# A minibinder for a Yarrowia RNase III domain-containing protein

The target was an RNase III domain-containing protein from Yarrowia, possibly a single domain of it.

Target sequence: MFGRLFIRQLSYQQRRIPRSAILQGPVTLDVLAKDTIRPYGLAESKKDIDALKTSFSDSVSGLDDSLLLQVLTHKSYAGGLPSHNEKLAFVGRKFFPVSVLTSASGDHVKTLEELNFDLSGFAAKNGLEKLVYWNTKGLTNAQPSAKITSASVYALVGAILLKKGEKAAHEFAQKVVQQN

Starting binder sequence: GDEEDDEDRDDDRVEDRSGRHRHHRLLLMKLFIRILRYEGRFDDREIDTIFNSFLRFINRRNVDYEKVIRALL

This is the structural model for those sequences.
């Protein structure tokens, strides 16, 4: 039921033929960032993937490494060519408020704006700022924006929902609410 | 008997306790499918997978469907 539809194929279908790449020649993004981009790939990013597993242990158990790397990969990274987290985050952004409203925390919610959570606090507390891949514009000490780190948390919610089901996603979302 | 005839009404099942819950689910389905298709750019198979995960979650809980619809918009 879950699988290829949301992880790799969604990312590549969105970006499979950049308009400029067809008309102008090869993309040079890797060249622009060679001194400031961490090595990237399943083997190259092993330490970052393992750090994510350590931070979230039971919540991410059973998610494969390629999915976890996708969760860490913002759409701005490398021109959007790698599988990135945009659609995973979209799913998470739709599920997370439903999870809140179906919990005791949701009893106090009175407006829709109260459901528009910035999850960068949770991301910071769990070290995600150091793990995400995003367009640093060549800067070695750049910090990802709250929007980027919040997207990685929502993407994790989406990935858990699609791979582990709604109970696991709800449990993780409640941890996020408590720690954010 | 007599109470069992009333038990054929939707009120007798968790899903059927209120016609409002069934109506809200159908409204939620239509609105959420449109959001996934046009805003999320998901295809029909992806929408089916996502929506069924949400429905299972919502159906396992005694939720206020008005709140859920508002969160999905």
């Amino acid at each position: 039921m879950f699988g290829r539809l949301f992880i790799r194929q969604l990312s590549y279908q969105q970006r499979r033929i950049p308009r400029s790449a067809i008309l102008q020649g090869p993309v040079t993004l890797d060249v622009l960032a060679k001194d400031t981009i961490r090595p990237y790939g399943l083997a190259e990013s092993k330490k970052d993937i393992d750090a994510l597993k350590t931070s979230f242990s039971d919540s991410v158990s059973g998610l494969d490494d390629s999915l976890l790397l996708q969760v860490l990969t913002h759409k701005s990274y490398a021109g959007g060519l790698p599988s990135h987290n945009e659609k995973l985050a979209f799913v998470g952004r739709k599920f997370f408020p439903v999870s809140v409203l179906t919990s005791a925390s949701g009893d106090h919610v009175k407006t829709l704006e109260e459901l528009n959570f910035d999850l960068s606090g949770f991301a910071a507390k769990n070290g995600l700022e150091k793990l995400v891949y995003w367009n640093t514009k060549g800067l070695t000490n750049a910090q990802p924006s709250a929007k980027i780190t919040s997207a990685s948390v929502y993407a994790l919610v989406g990935a858990i929902l699609l791979k582990k089901g709604e109970k696991a996603a709800h449990e993780f979302a409640q941890k996020v609410v408590q720690q954010n | 008997g007599d109470e069992e005839d009333d038990e054929d009404r939707d009120d007798d099942r968790v899903e059927d306790r209120s016609g409002r819950h069934r109506h809200h689910r159908l409204l939620l389905m239509k609105l959420f499918i449109r959001i996934l298709r046009y805003e999320g750019r998901f295809d029909d198979r992806e929408i089916d997978t996502i929506f069924n995960s949400f429905l299972r979650f919502i159906n396992r809980r005694n939720v206020d469907y008005e709140k859920v619809i508002r969160a999905l918009l």

All structures and binding outcomes described here were computed, not measured.

## The binder's loop and adjoining helices

Trial 1 made the substitutions F42D/R70N and gave a large predicted loss against the reference, meaning the best design so far, here the starting binder. Binder Phe42, in a loop, had rested against target Lys87 and Val91, and Arg70 in helix 4 against target Leu112. The variant could not be placed reliably. Aspartate is short and charged, plausibly a poor substitute for a ring beside valine, though either change could have contributed.

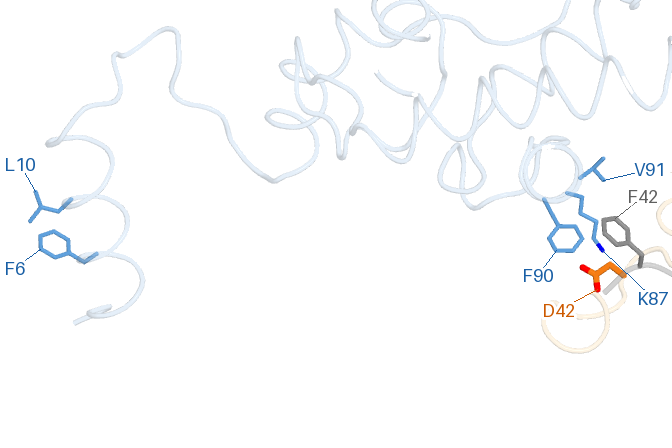
F42D near target Lys87, Phe90 and Val91, with the old side chain gray, the new one orange and target residues blue. Throughout, dashed lines are the polar contacts of just the one model drawn; only those that persist from model to model count as bonds in the text.

Trial 2, F32D/E46R, also brought a large predicted loss. Phe32 in binder helix 2 had leaned on target Lys94, while Glu46 in helix 3 had no consistent partner. No dependable complex emerged. Lysine's long carbon stem can support a ring, and aspartate may have suited it poorly; arginine also reversed a charge near target Lys87.

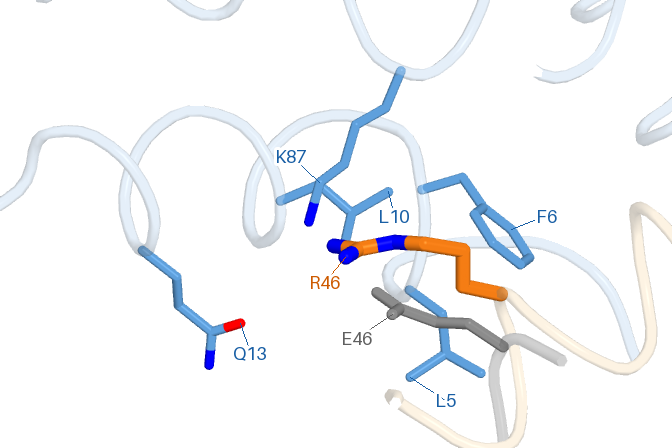
E46R near target Gln13 and Lys87, with the variant overlaid on the earlier pose.

A large predicted loss followed F54I/K67R in trial 3. Phe54 in binder helix 3 had nestled among target Lys94, Phe95 and Leu161, and Lys67 in helix 4 had touched target Leu101. The variant's position was uncertain. Isoleucine remains hydrophobic, but its smaller, branched shape may not fill the space of a flat ring.

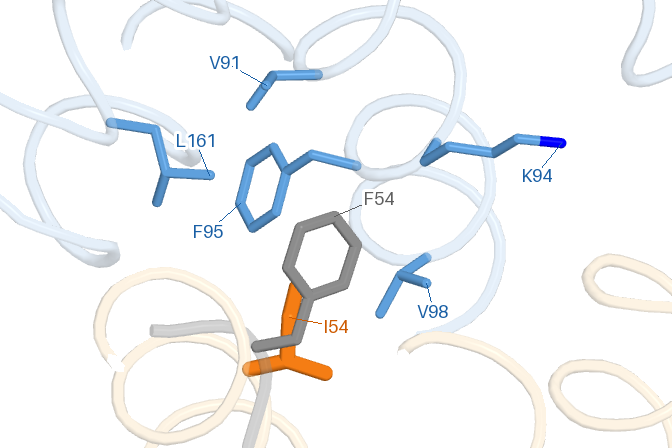
F54I among target Lys94, Phe95 and Leu161.

Trial 4 tried F42L/R60K, for a predicted loss, less severe than the earlier ones. Along with the ring at binder position 42, it replaced Arg60 in helix 3, which had formed a salt bridge with target Glu166. Both substitutions kept their chemical class, yet the model found no convincing placement, suggesting that shape mattered at one site or both.

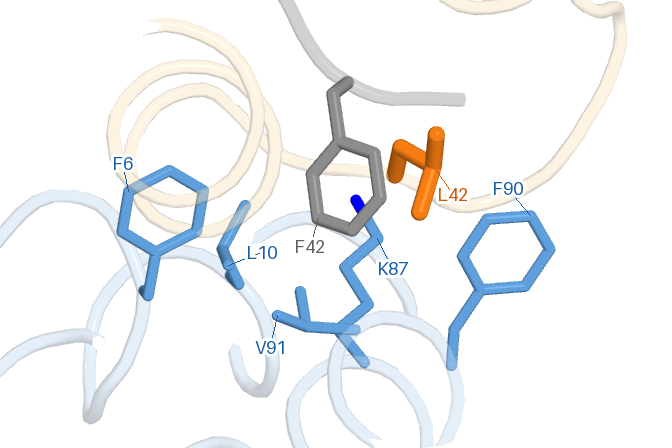
F42L near target Lys87, Phe90 and Val91, overlaid on the earlier pose.

## Helix 4 and the central contacts

With R45E/A71L, trial 5 left predicted binding essentially unchanged. Binder position 45, in helix 3, stayed clear of the target. In helix 4, Ala71 had reached only target Pro97, whereas leucine extended to Leu101, Leu112 and Leu115 as well, and the binder moved somewhat. The wider hydrophobic contact did not make this pair an improvement, and the reference stood.

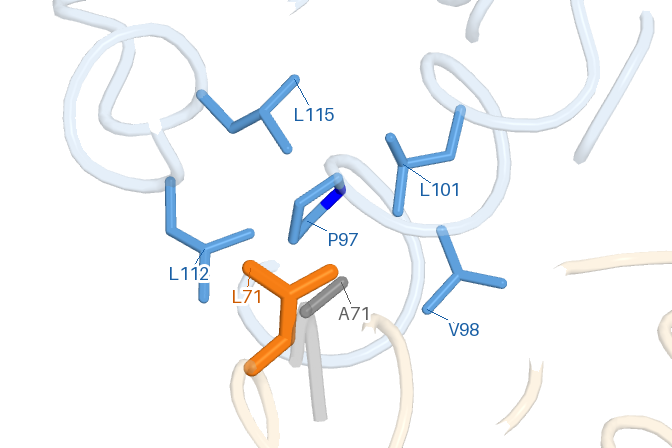
A71L beside target Pro97, Leu101, Leu112 and Leu115.

Trial 6 combined L36I/F42K and produced a large predicted loss. Leu36 in binder helix 2 had only grazed target Phe90, so the more engaged Phe42 was the likelier source of trouble. With no trustworthy complex, one could only infer that lysine gave up the ring's surface and brought a positive charge close to target Lys87.

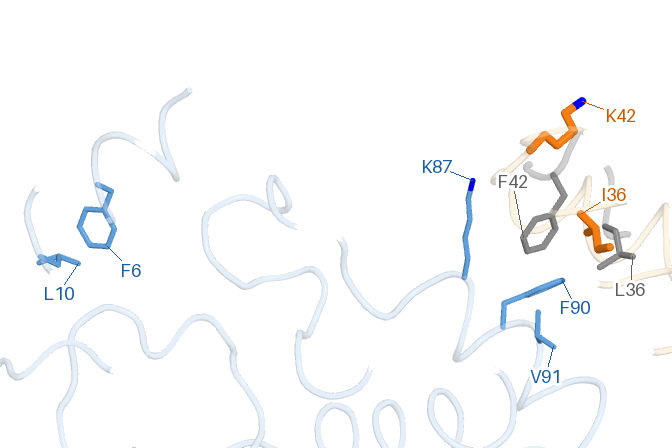
F42K and L36I near target Lys87, Phe90 and Val91.

For F54I/I58R, trial 7, the result was a large predicted loss. The binder again lost its ring beside target Phe95, while Ile58 in helix 3, which had brushed target Val98, became long and charged. Either change might have disturbed this nonpolar region, and no reliable arrangement was found.

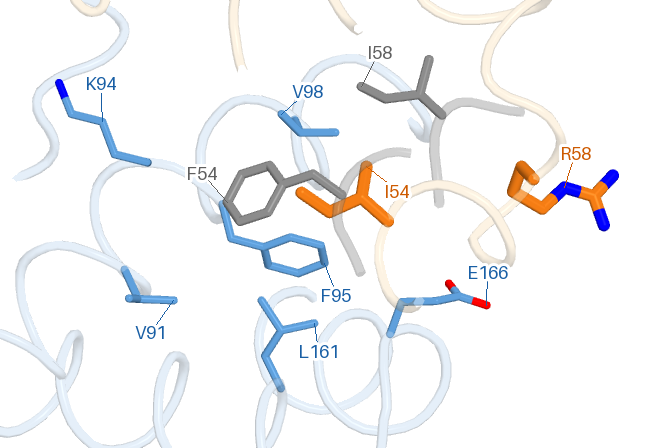
F54I and I58R near target Phe95, Val98 and Leu161.

## The flanks near target Phe90 and Glu166

Trial 8 introduced E39F/S53N and yielded a predicted gain. In binder helix 2, Glu39 had touched only target Phe90; phenylalanine also lay against Glu86 and Lys87. In helix 3, Ser53 had touched target Leu161; asparagine added Gly165 and Glu166, hydrogen bonding to the latter's backbone.

The binder resettled, with its Arg41 now leaning on target Lys87 and its Arg61 gaining a salt bridge to target Glu166 as Arg56 lost one. A broader nonpolar surface and a longer polar reach were both plausible benefits, but could not be separated. This variant became the reference.

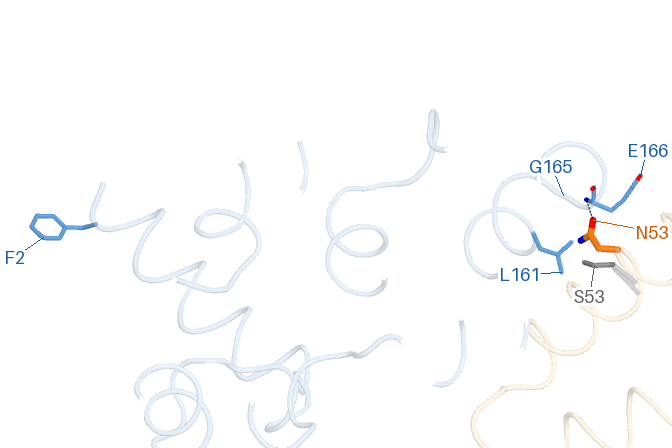
S53N beside target Leu161, Gly165 and Glu166.

Trial 9, I35Q/A71L, came out as a predicted loss. Binder Leu71 again spread across the target's leucines, and its backbone hydrogen bonded to target Lys94. In helix 2, Gln35 still touched target Phe90 as isoleucine had, but binder Phe39 and Arg41 lost their packing against target Lys87, and Phe42 its contact with target Phe90. The polar glutamine may have unsettled this cluster.

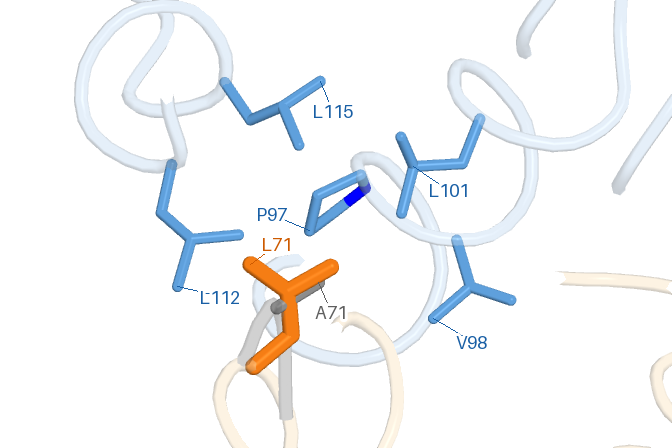
A71L against target Pro97, Leu101, Leu112 and Leu115.

The pair R45E/I58V gave a predicted loss in trial 10. Neither binder position held a lasting target contact before or after, although binder Leu72 slipped away from target Val98. The contacts offered little explanation.

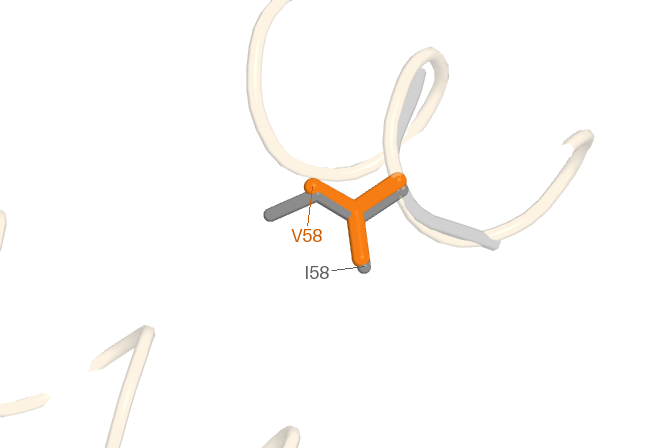
I58V, with no target residue near enough to be drawn.

In trial 11, E7D/F42D led to a large predicted loss. Glu7 lay in a binder loop with no regular target partner, whereas Phe42 in this reference touched target Lys87, Phe90 and Val91. The complex could no longer be modelled with confidence, again consistent with aspartate being unable to cover that largely nonpolar surface.

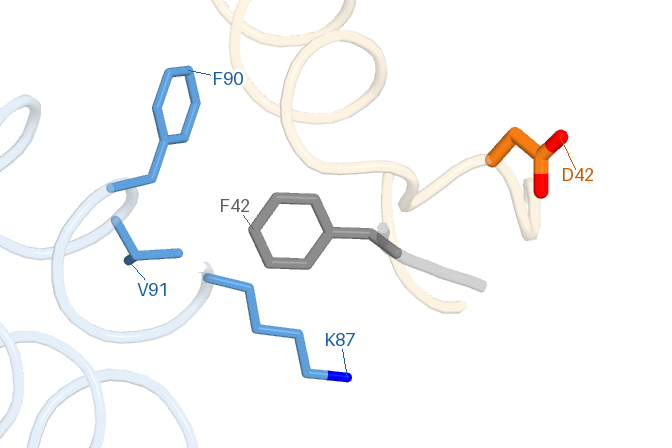
F42D near target Lys87, Phe90 and Val91, overlaid on the earlier pose.

## Around target Lys94 and the ends of helix 3

Trial 12 paired Y65F/A71L, both in binder helix 4, for a predicted gain. Position 65 did not engage the target with either ring. Leu71 went beyond alanine's contact with target Pro97 to Val98, Leu101, Leu112 and Leu115, and made the backbone hydrogen bond to target Lys94. Binder Lys67 reached target Leu112, while Leu72 left target Val98.

Leucine seemed well matched to this hydrophobic patch, but its earlier pairings had brought no gain, so the credit could not go to it alone. Both substitutions entered the reference.

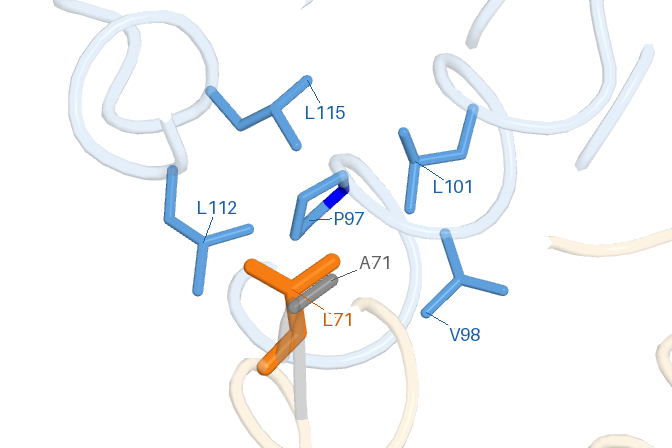
A71L among target Pro97, Val98, Leu101, Leu112 and Leu115.

A large predicted loss came with I35Q/R61K in trial 13. Binder Gln35 stayed against target Phe90, and Lys61 in helix 3 kept arginine's contact with target Thr102 but not its salt bridge to Glu166. Binder Arg41 lost its backbone hydrogen bond to target Lys87, and Asn53 switched its hydrogen bond from the backbone of target Glu166 to that of Leu161. Both flanks had therefore changed, and glutamine at position 35 had again accompanied a loss.

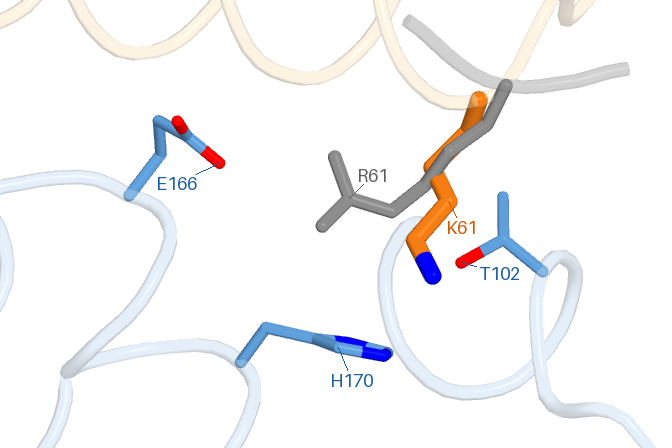
R61K near target Thr102, Glu166 and His170.

Trial 14, F32M/L73R, delivered a predicted gain. Binder Phe32 had rested on target Lys94 and the terminal Leu73 had skimmed it, but neither replacement kept a persistent contact. Instead, binder Ile35 met target Lys94, and Arg61 met target His170 while giving up its salt bridge to Glu166. Binder Arg60 was no longer close to the like charge of target Lys167, and Lys67 lost a hydrogen bond to the backbone of target Val109.

Any benefit was probably indirect, perhaps from easier seating and less repulsion. The pair was carried into the reference.

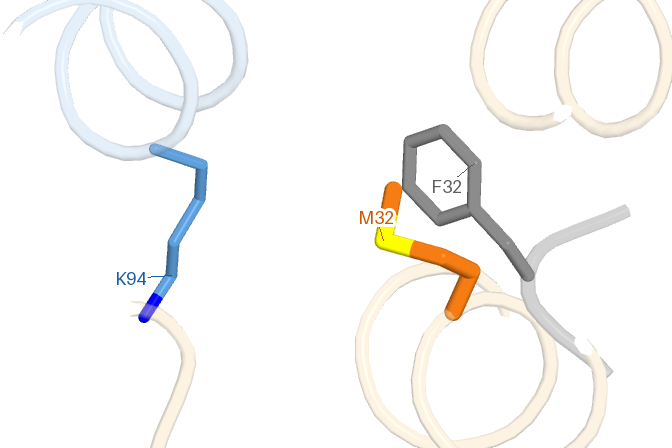
F32M beside target Lys94.

Trial 15 tested F42E/R61K and returned a large predicted loss. Binder Phe42 had covered target Lys87, Phe90 and Val91, and Arg61 had lain against target His170; the variant had no credible placement. Glutamate might in principle pair with target Lys87, but it probably could not replace the ring's nonpolar surface. Lysine also lacked arginine's flat end group.

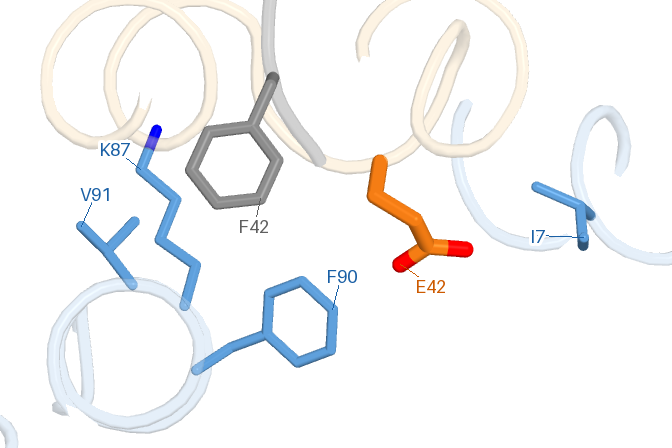
F42E near target Lys87, Phe90 and Val91, overlaid on the earlier pose.

D12R/F54I, in trial 16, resulted in a large predicted loss. Asp12 in binder helix 1 had made no stable target contact, while Phe54 had still sat among target Lys94, Phe95 and Leu161. The binding arrangement became uncertain, as with every F54I pairing, which pointed toward a need for the ring.

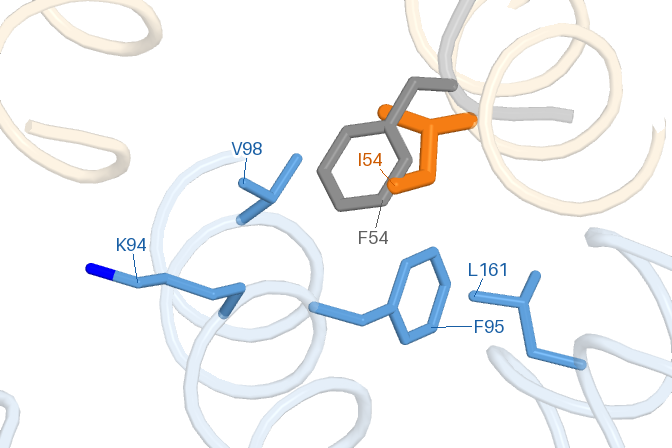
F54I among target Lys94, Phe95, Val98 and Leu161.

## The whole interface

The best design came from trial 14 and carried F32M/E39F/S53N/Y65F/A71L/L73R. It showed a large predicted gain over the start, with a confidently modelled interface.

Final binder sequence: GDEEDDEDRDDDRVEDRSGRHRHHRLLLMKLMIRILRYFGRFDDREIDTIFNNFLRFINRRNVDFEKVIRLLR

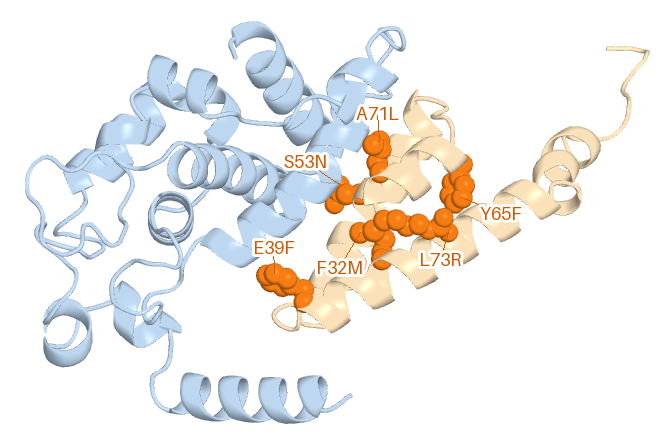
The final complex, with the target pale blue, the binder pale orange and side chains differing from the start as orange spheres.

The predictions favored a hydrophobic, aromatic center: binder Phe42 against target Lys87, Phe90 and Val91, and binder Phe54 against target Lys94, Phe95 and Leu161. Binder Ile50, by target Val91 and Leu162, and Phe57, by target Phe95 and Val98, completed it, though neither was varied.

Around that center, the favored binder had Phe39 by target Phe90, Ile35 by target Lys94, and Leu71 on target Pro97, Val98 and Leu101. Polar partners lined the edges: binder Asn53 and Arg60 for target Glu166, Arg61 for target His170, and Arg41 and Glu46 for target Lys87.

Because substitutions came in pairs, each preference remained an inference. The predictions argued against charged residues or leucine at binder position 42, isoleucine at 54 and glutamine at 35, and, more tentatively, against trading arginine for lysine at 60 or 61.